The target is an invasion associated locus B family protein from Devosia sp.

Target sequence: MRLMTRGNFTRILACALLLSPTGLSSVVAQEVEKLGTFQFWTAWKGSDANGLLCYVSSQPQQALPTNVNRDPIHFLVIDRKGLGTSNEVQTLVGYPLETDSTPEVSIDGRSYDMVVEGSAAWLASASEEGAFVAAMKAGSEMIVKARSQRGTDTTDTYSLLGVTAALNKINSDCN

Starting minibinder, 64 residues: QKRSADDLRRFFKSRRKELAEQYSPLLDALKQSISNGDDDSEAYYIFIKIIITQPSRFFNRYFQ

All structures and binding effects described here are computed predictions, not laboratory measurements.

## Variant 1: Y23N+T53S

Against the target, the Y23N+T53S form is predicted to perform worse than the starting design, which remains the current lead. In the binder's first helix, Tyr23 hydrogen-bonds to target Gln30, a bond the shorter Asn23 loses. In the second helix, Ser53 keeps threonine's hydrogen bond to target Gln90 but, lacking the methyl group, no longer packs against it. Either loss could matter.

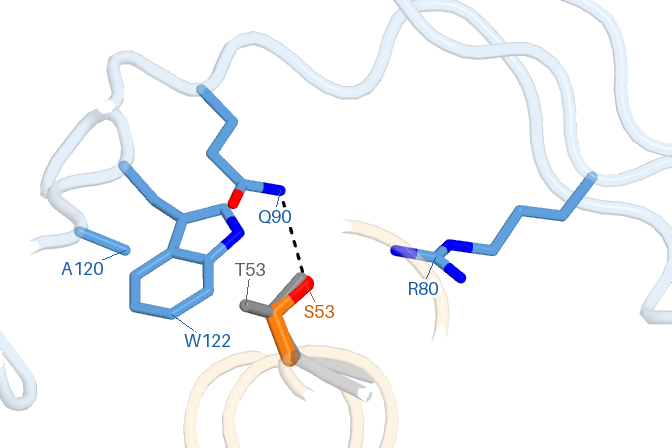
T53S beside target Arg80, Gln90 and Trp122, with the old side chain gray, the new one orange and target residues blue. The close-ups each come from a single predicted structure, whose polar contacts are dashed; the text follows the consensus of the predictions, so the two can differ.

## Variant 2: Y23K+I51Q

The modeled complex suggests that Y23K+I51Q loosens binding relative to the current lead. Binder Lys23 only grazes target Gln30, whose hydrogen bond passes to Gln51 in the binder's second helix. The binder also shifts, taking its Ile46 off target Leu92 and its Ile50 off target Leu76. A relocated polar bond may be poor compensation for disturbed hydrophobic packing.

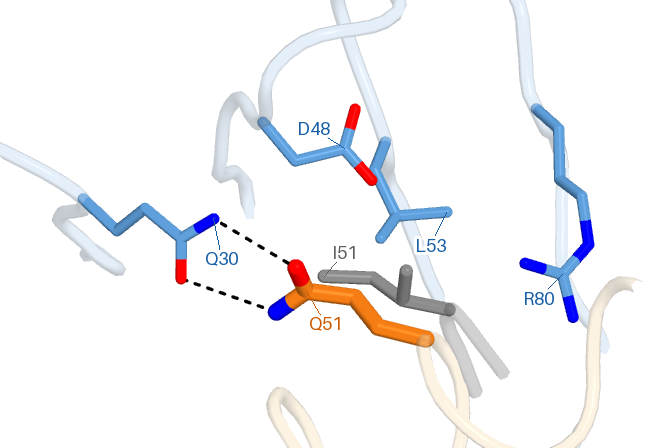
I51Q with target Gln30, Asp48, Leu53 and Arg80.

## Variant 3: D39E+T53N

Following D39E+T53N, the design is predicted to bind more strongly, and it becomes the current lead. Binder position 39 makes no lasting contact with the target, whether it holds aspartate or glutamate. Asn53 preserves the hydrogen bond to target Gln90 and the contact with Trp122, while its backbone now bonds to target Arg80. The binder resettles, bringing its Pro55 and Phe58 against target Glu88. The contacts point toward Asn53, although neither mutation is tested alone.

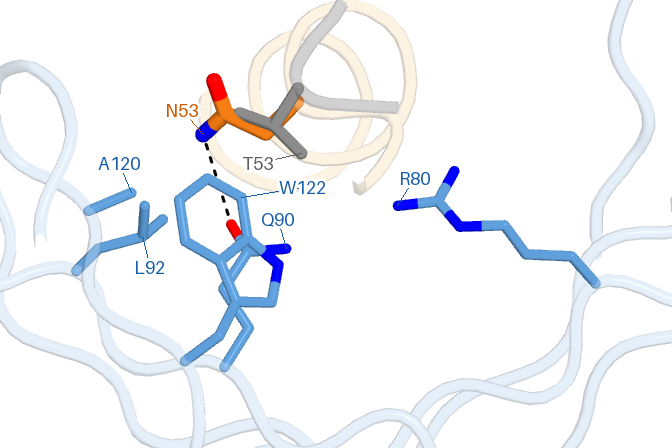
T53N among target Arg80, Gln90, Leu92 and Trp122.

## Variant 4: Q54I+R61Y

If tested, Q54I+R61Y is expected to come out level with the current lead, which stays. Near the binder's C-terminus, Tyr61 gives up arginine's salt bridge to target Glu129 and its hydrogen bond to the Ala126 backbone, resting on target Thr85 instead. Ile54 packs against target Leu83, which glutamine only brushes. The new packing may offset the lost polar bonds.

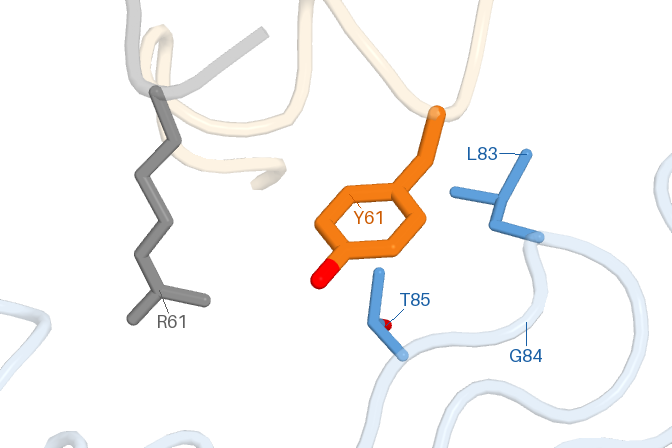
R61Y near target Leu83, Gly84 and Thr85, with the old binder overlaid on the new pose.

## Variant 5: Y62F

With Y62F in place, predicted binding is about the same, and the mutation is not kept. Neither ring at this end of the binder's second helix holds a steady contact with the target, so the tyrosine hydroxyl appears to contribute little.

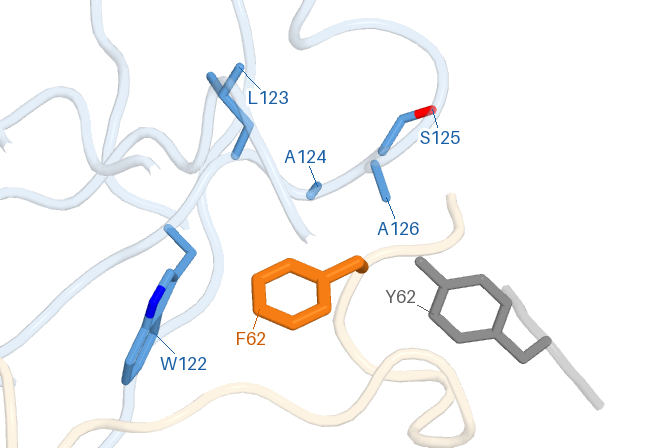
Y62F with target Trp122 through Ala126, the old binder overlaid on the new pose.

## Variant 6: K31L

The K31L form is predicted to perform worse than the current lead. Lys31, in the binder's first helix, lies against target Asp71 and forms a salt bridge with it. Leucine cannot pair with a carboxylate and finds no other partner. The same helix also loses its contacts from Arg16 to target Glu117 and from Ile34 to target Pro72, suggesting that Lys31 helps position the whole helix.

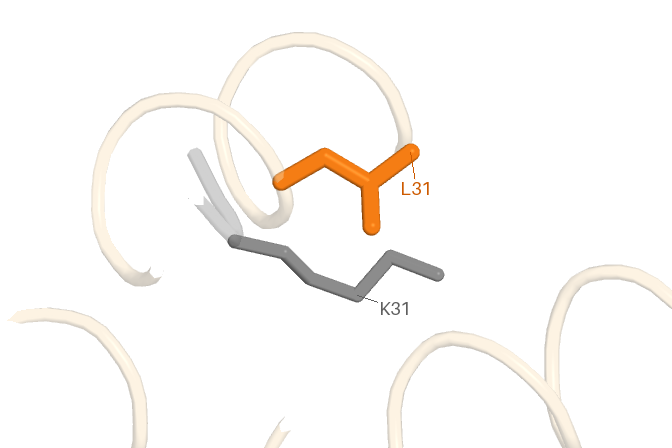
K31L, with the old binder overlaid on the new pose and no target residue near enough to draw.

## Variant 7: E42Q+F47L+N53L

Modeling suggests that E42Q+F47L+N53L loosens binding compared with the current lead. All three sit on the contact face of the binder's second helix. Gln42 keeps the hydrogen bond to target Gln59 but loses the one to His74. Leu47 still meets target Val32 and Leu53, yet lacks the phenyl ring's reach to Gln30, Glu31 and Tyr55. The binder's new Leu53 has no polar side chain for target Gln90, and the backbone bond to target Arg80 also disappears. The individual costs cannot be separated.

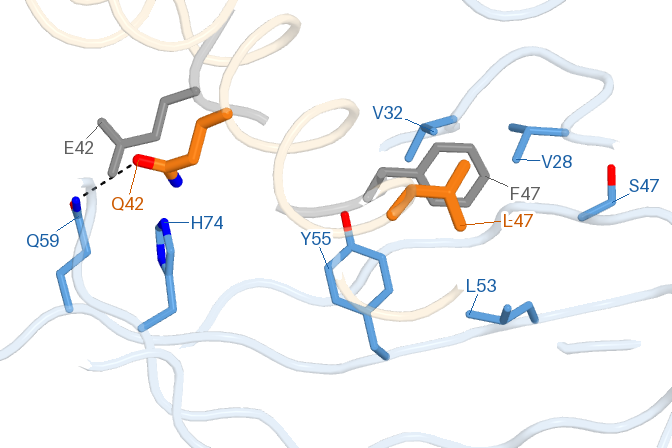
F47L and E42Q with target Val32, Leu53, Tyr55, Gln59 and His74.

## Variant 8: L30F+K31A+I46F

L30F+K31A+I46F is expected to come out far behind the current lead. The variant cannot be placed reliably on the target, so only the old contacts offer clues. Binder Leu30 has no stable target partner, Lys31 pairs with target Asp71, and Ile46 fits against target His74, Leu76 and Leu92. Alanine removes the charge pair, and a phenyl ring at 46 may crowd a site suited to isoleucine.

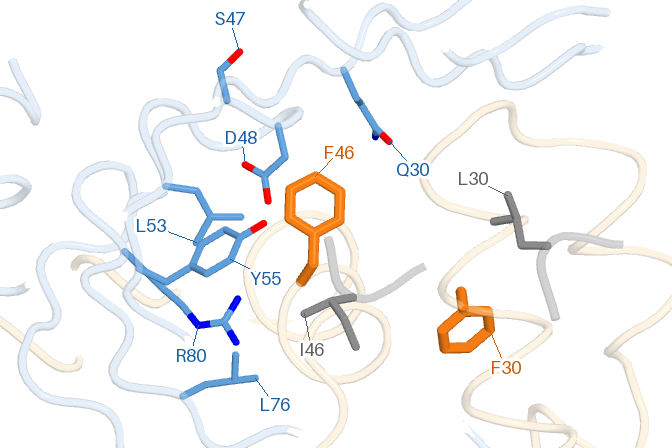
I46F and L30F overlaid on the earlier design's pose, with target Gln30, Leu53, Tyr55 and Leu76.

## Variant 9: Y23R+F47L

If tested, Y23R+F47L is predicted to fall far behind the current lead. Binder Arg23 loses tyrosine's hydrogen bond to target Gln30, while Leu47 merely skims the target patch around Val32, Leu53 and Tyr55 that phenylalanine covers. Both original rings contact target Gln30, so replacing them together may release both helices from this region.

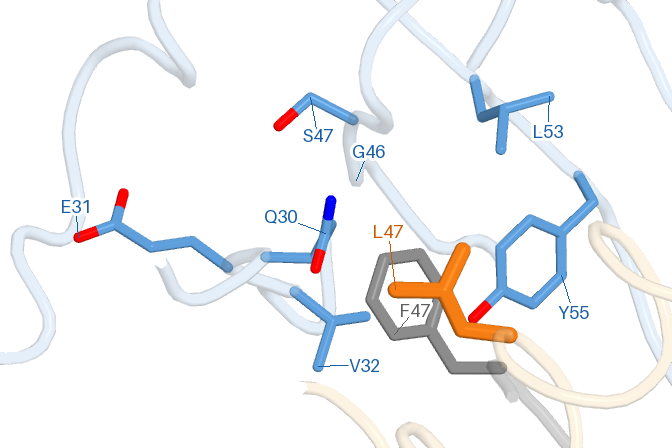
F47L against target Gln30, Val32, Leu53 and Tyr55.

## Variant 10: Y45M

With Y45M in place, the modeled binder holds the target about as well, and the current lead is unchanged. Methionine takes over tyrosine's packing from the second helix onto target Pro72, which apparently needs no aromatic partner. Binder Lys49 loses its hydrogen bond to target Ser119 without evident cost.

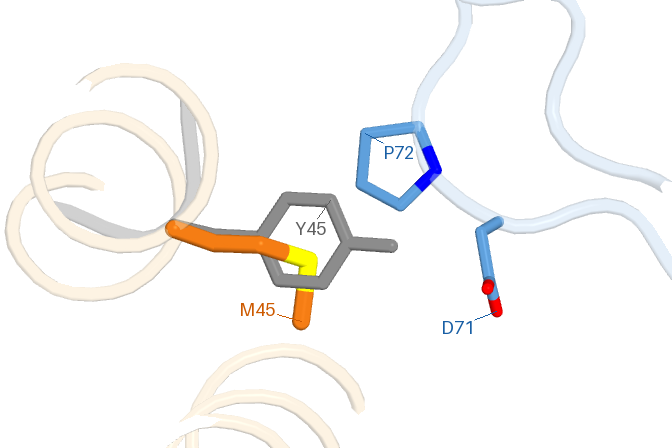
Y45M beside target Asp71 and Pro72.

## Variant 11: Y23S+S41F+N53S

The Y23S+S41F+N53S form is predicted to perform far worse than the current lead. Binder Ser23 loses the bond to target Gln30, and Phe41 adds a contact with target Phe9 where serine has none. Ser53 still hydrogen-bonds to target Arg80 and Gln90, but binder Pro55 and Phe58 leave target Glu88. Losing Tyr23 again accompanies a setback, though these contacts do not fully explain its size.

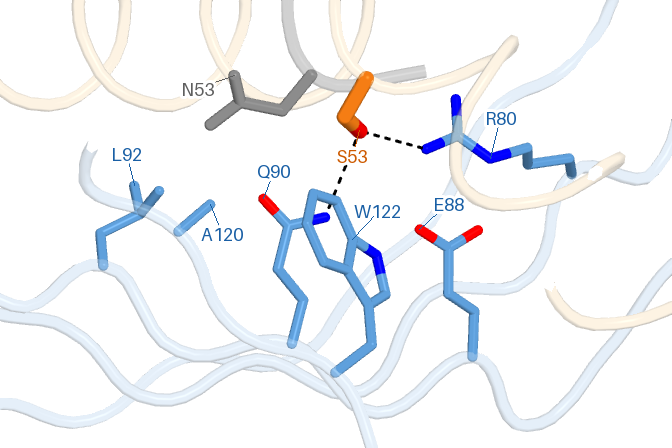
N53S among target Arg80, Glu88, Gln90 and Trp122.

## Variant 12: E42D

The modeled complex suggests that E42D leaves binding essentially unchanged, and Glu42 stays. Shorter by a methylene, binder Asp42 retains the hydrogen bond to target His74 but no longer reaches Gln59 or Pro72. Since Gln42 in variant 7 loses that histidine bond, a carboxylate facing target His74 may be the useful feature here.

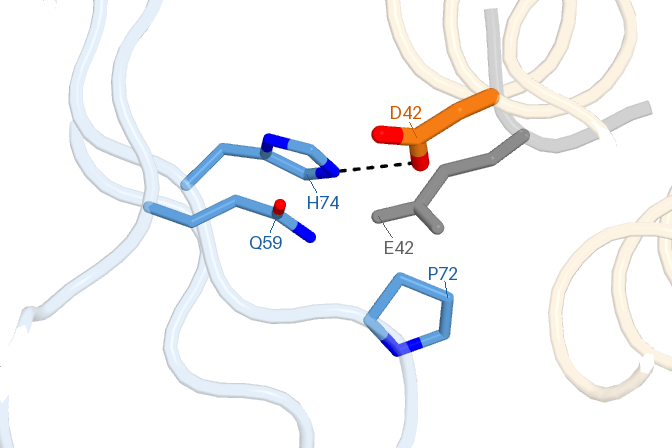
E42D with target Gln59, Pro72 and His74.

## Variant 13: R16E

Following R16E, the design is predicted to bind more weakly than the current lead. Arg16, in the binder's first helix, forms a salt bridge with target Glu117, whereas glutamate puts like charges side by side. Binder Lys13 picks up the bridge in the shifted complex, but that apparently does not make up for the repulsion and rearrangement.

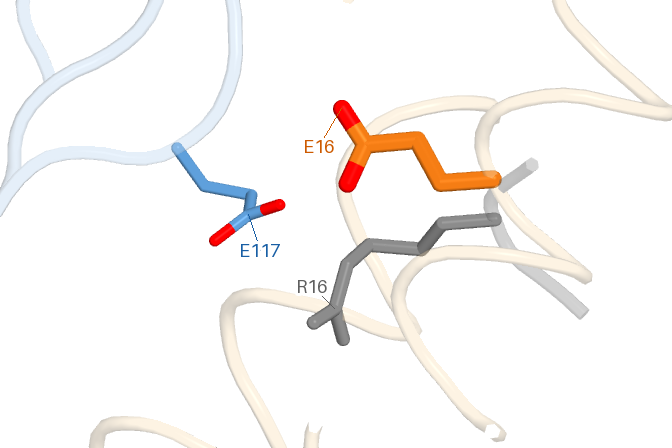
R16E next to target Glu117.

## Variant 14: R57Y

If tested, R57Y is expected to come out ahead, and it becomes the current lead. Late in the binder's second helix, Arg57 touches target Trp122 and forms a salt bridge with Glu129. Tyrosine keeps the tryptophan contact, hydrogen-bonds to the same glutamate and also packs against target Thr85 and Glu88. A broad ring with a polar tip seems to suit this mixed aromatic and acidic surface better than a flexible cation.

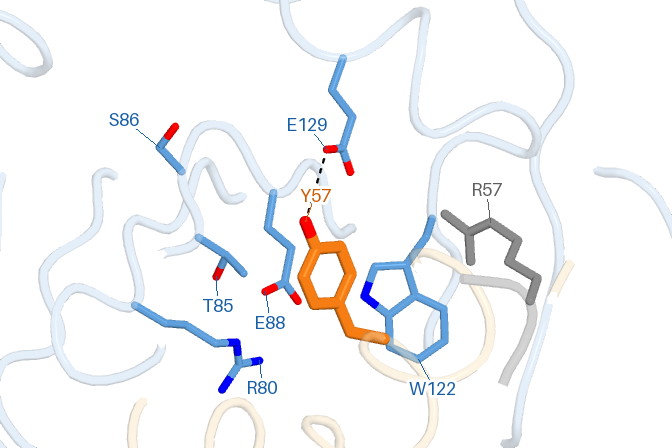
R57Y among target Thr85, Glu88, Trp122 and Glu129, with the old binder overlaid on the new pose.

## Variant 15: K13N+R16T+K49H

With K13N+R16T+K49H in place, computed binding is much the same, and the mutations are not kept. Binder Asn13 replaces lysine's salt bridge to target Glu117 with a hydrogen bond, and Thr16 touches that glutamate as arginine does. His49 stays against target Leu92 but loses the bond to Ser119. Neutral polar neighbors thus seem acceptable to target Glu117, where an acid is not.

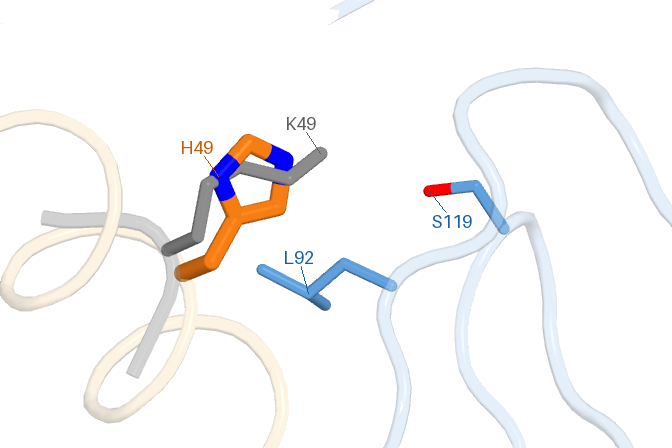
K49H beside target Leu92 and Ser119.

## Variant 16: R16Y+I51V+S56Y

Against the target, R16Y+I51V+S56Y is predicted to perform worse than the current lead. Binder Tyr16 makes only glancing contact with target Glu117, against which arginine packs. Val51 retains the contact with target Asp48, and Tyr56 meets target Glu117 and Trp122 just as serine does. The bulky rings may fit poorly, but the largely unchanged contacts give no clear explanation.

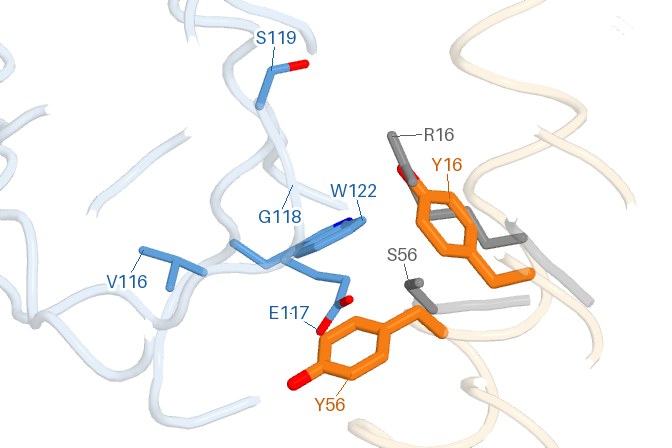
S56Y and R16Y around target Glu117, Ser119 and Trp122.

## Variant 17: L26Y+Y57L

The modeled complex suggests that L26Y+Y57L greatly loosens binding relative to the current lead. Position 26, in the binder's first helix, goes from no stable contact to grazing target Ala16. Leu57 lies against target Arg80 and Glu88 but gives up Thr85, Trp122 and the hydrogen bond to Glu129. Losing Tyr57 is the likelier cause, given variant 14, although L26Y may contribute.

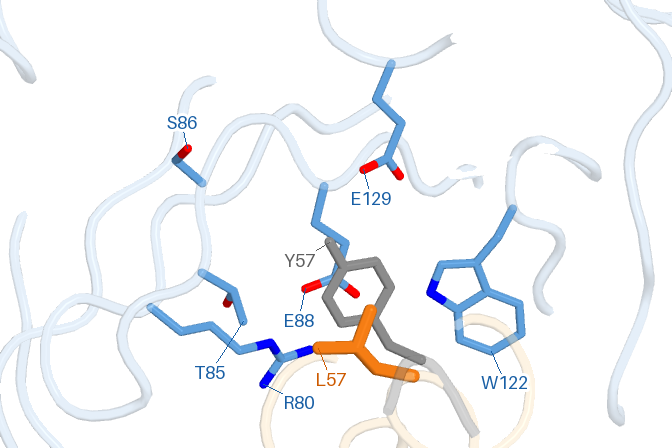
Y57L with target Arg80, Thr85, Glu88, Trp122 and Glu129.

## Variant 18: I51Q

Following I51Q, the design is predicted to bind about as strongly as before, and Ile51 stays. Binder Gln51 trades packing against target Asp48 for a hydrogen bond to it, apparently an even exchange. This tolerance points to Y23K as the liability in variant 2, though the surrounding sequence differs.

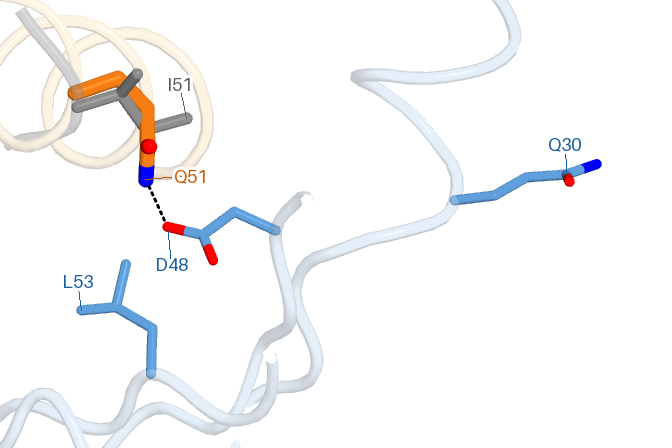
I51Q near target Gln30, Asp48 and Leu53.

## Variant 19: S56M+F58I+R61K

If tested, S56M+F58I+R61K is expected to come out ahead, and it becomes the current lead. Binder Met56 offers target Glu117 and Trp122 more nonpolar surface than serine, while Ile58 just brushes target Leu83 where phenylalanine has no steady partner. Lys61 firms up arginine's faint contacts with target Thr85 and Ala126 and forms a salt bridge with Glu129. Packing and charge pairing may both help, but no mutation is isolated, and variant 4 loses a similar bridge without net cost.

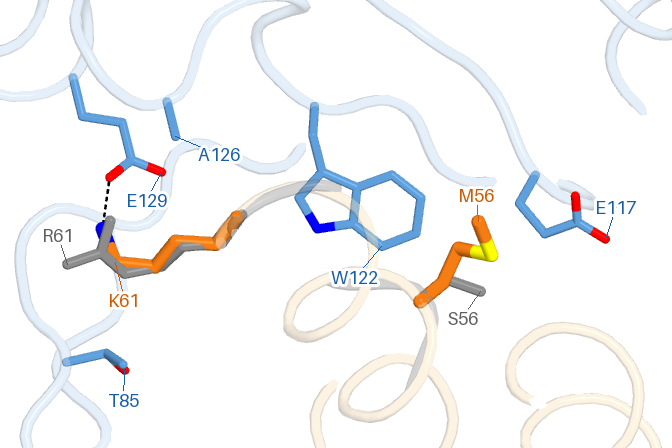
R61K and S56M with target Thr85, Glu117, Trp122, Ala126 and Glu129.

## The resulting design

Variant 19 is the best design overall, carrying D39E+T53N+S56M+R57Y+F58I+R61K. It is predicted to bind far better than the starting design, with a confidently modeled interface.

Final sequence: QKRSADDLRRFFKSRRKELAEQYSPLLDALKQSISNGDEDSEAYYIFIKIIINQPMYIFNKYFQ

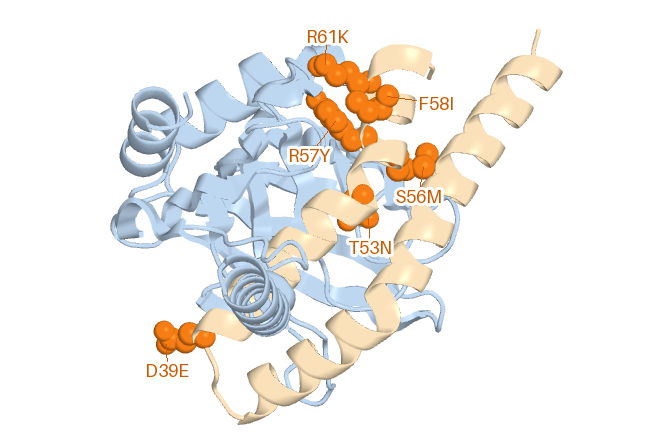
The final complex, with the target pale blue, the binder pale orange and side chains that differ from the start shown as orange spheres.

## What this target wants

The predictions favor a binder whose second helix carries most of the interface. At its hydrophobic center, Ile46 and Ile50 cover target residues including Leu76, Ile78 and Leu92, and Phe47 spreads across target Val32, Leu53 and Tyr55. Polar groups flank this center: an acid at binder position 42 for target His74, and asparagine at 53 for target Gln90.

Toward the C-terminus, the clearest preference is tyrosine at 57, which packs against target Trp122 and bonds to Glu129. Binder Met56 and Lys61 fit the same region, although their support, like that for Asn53, comes from combined mutations. On the first helix, the predictions favor Lys31 opposite target Asp71, Tyr23 near target Gln30, and basic or small polar residues at 13 and 16 facing target Glu117.

They argue against an acid at binder position 16 and against removing the charge at 31. Replacing Tyr23, enlarging Ile46, or putting leucine at 47, 53 or 57 also accompanies weaker predicted binding, always alongside other mutations. E42D, Y45M, I51Q and Y62F are each tolerated and mark where the binder has room to vary.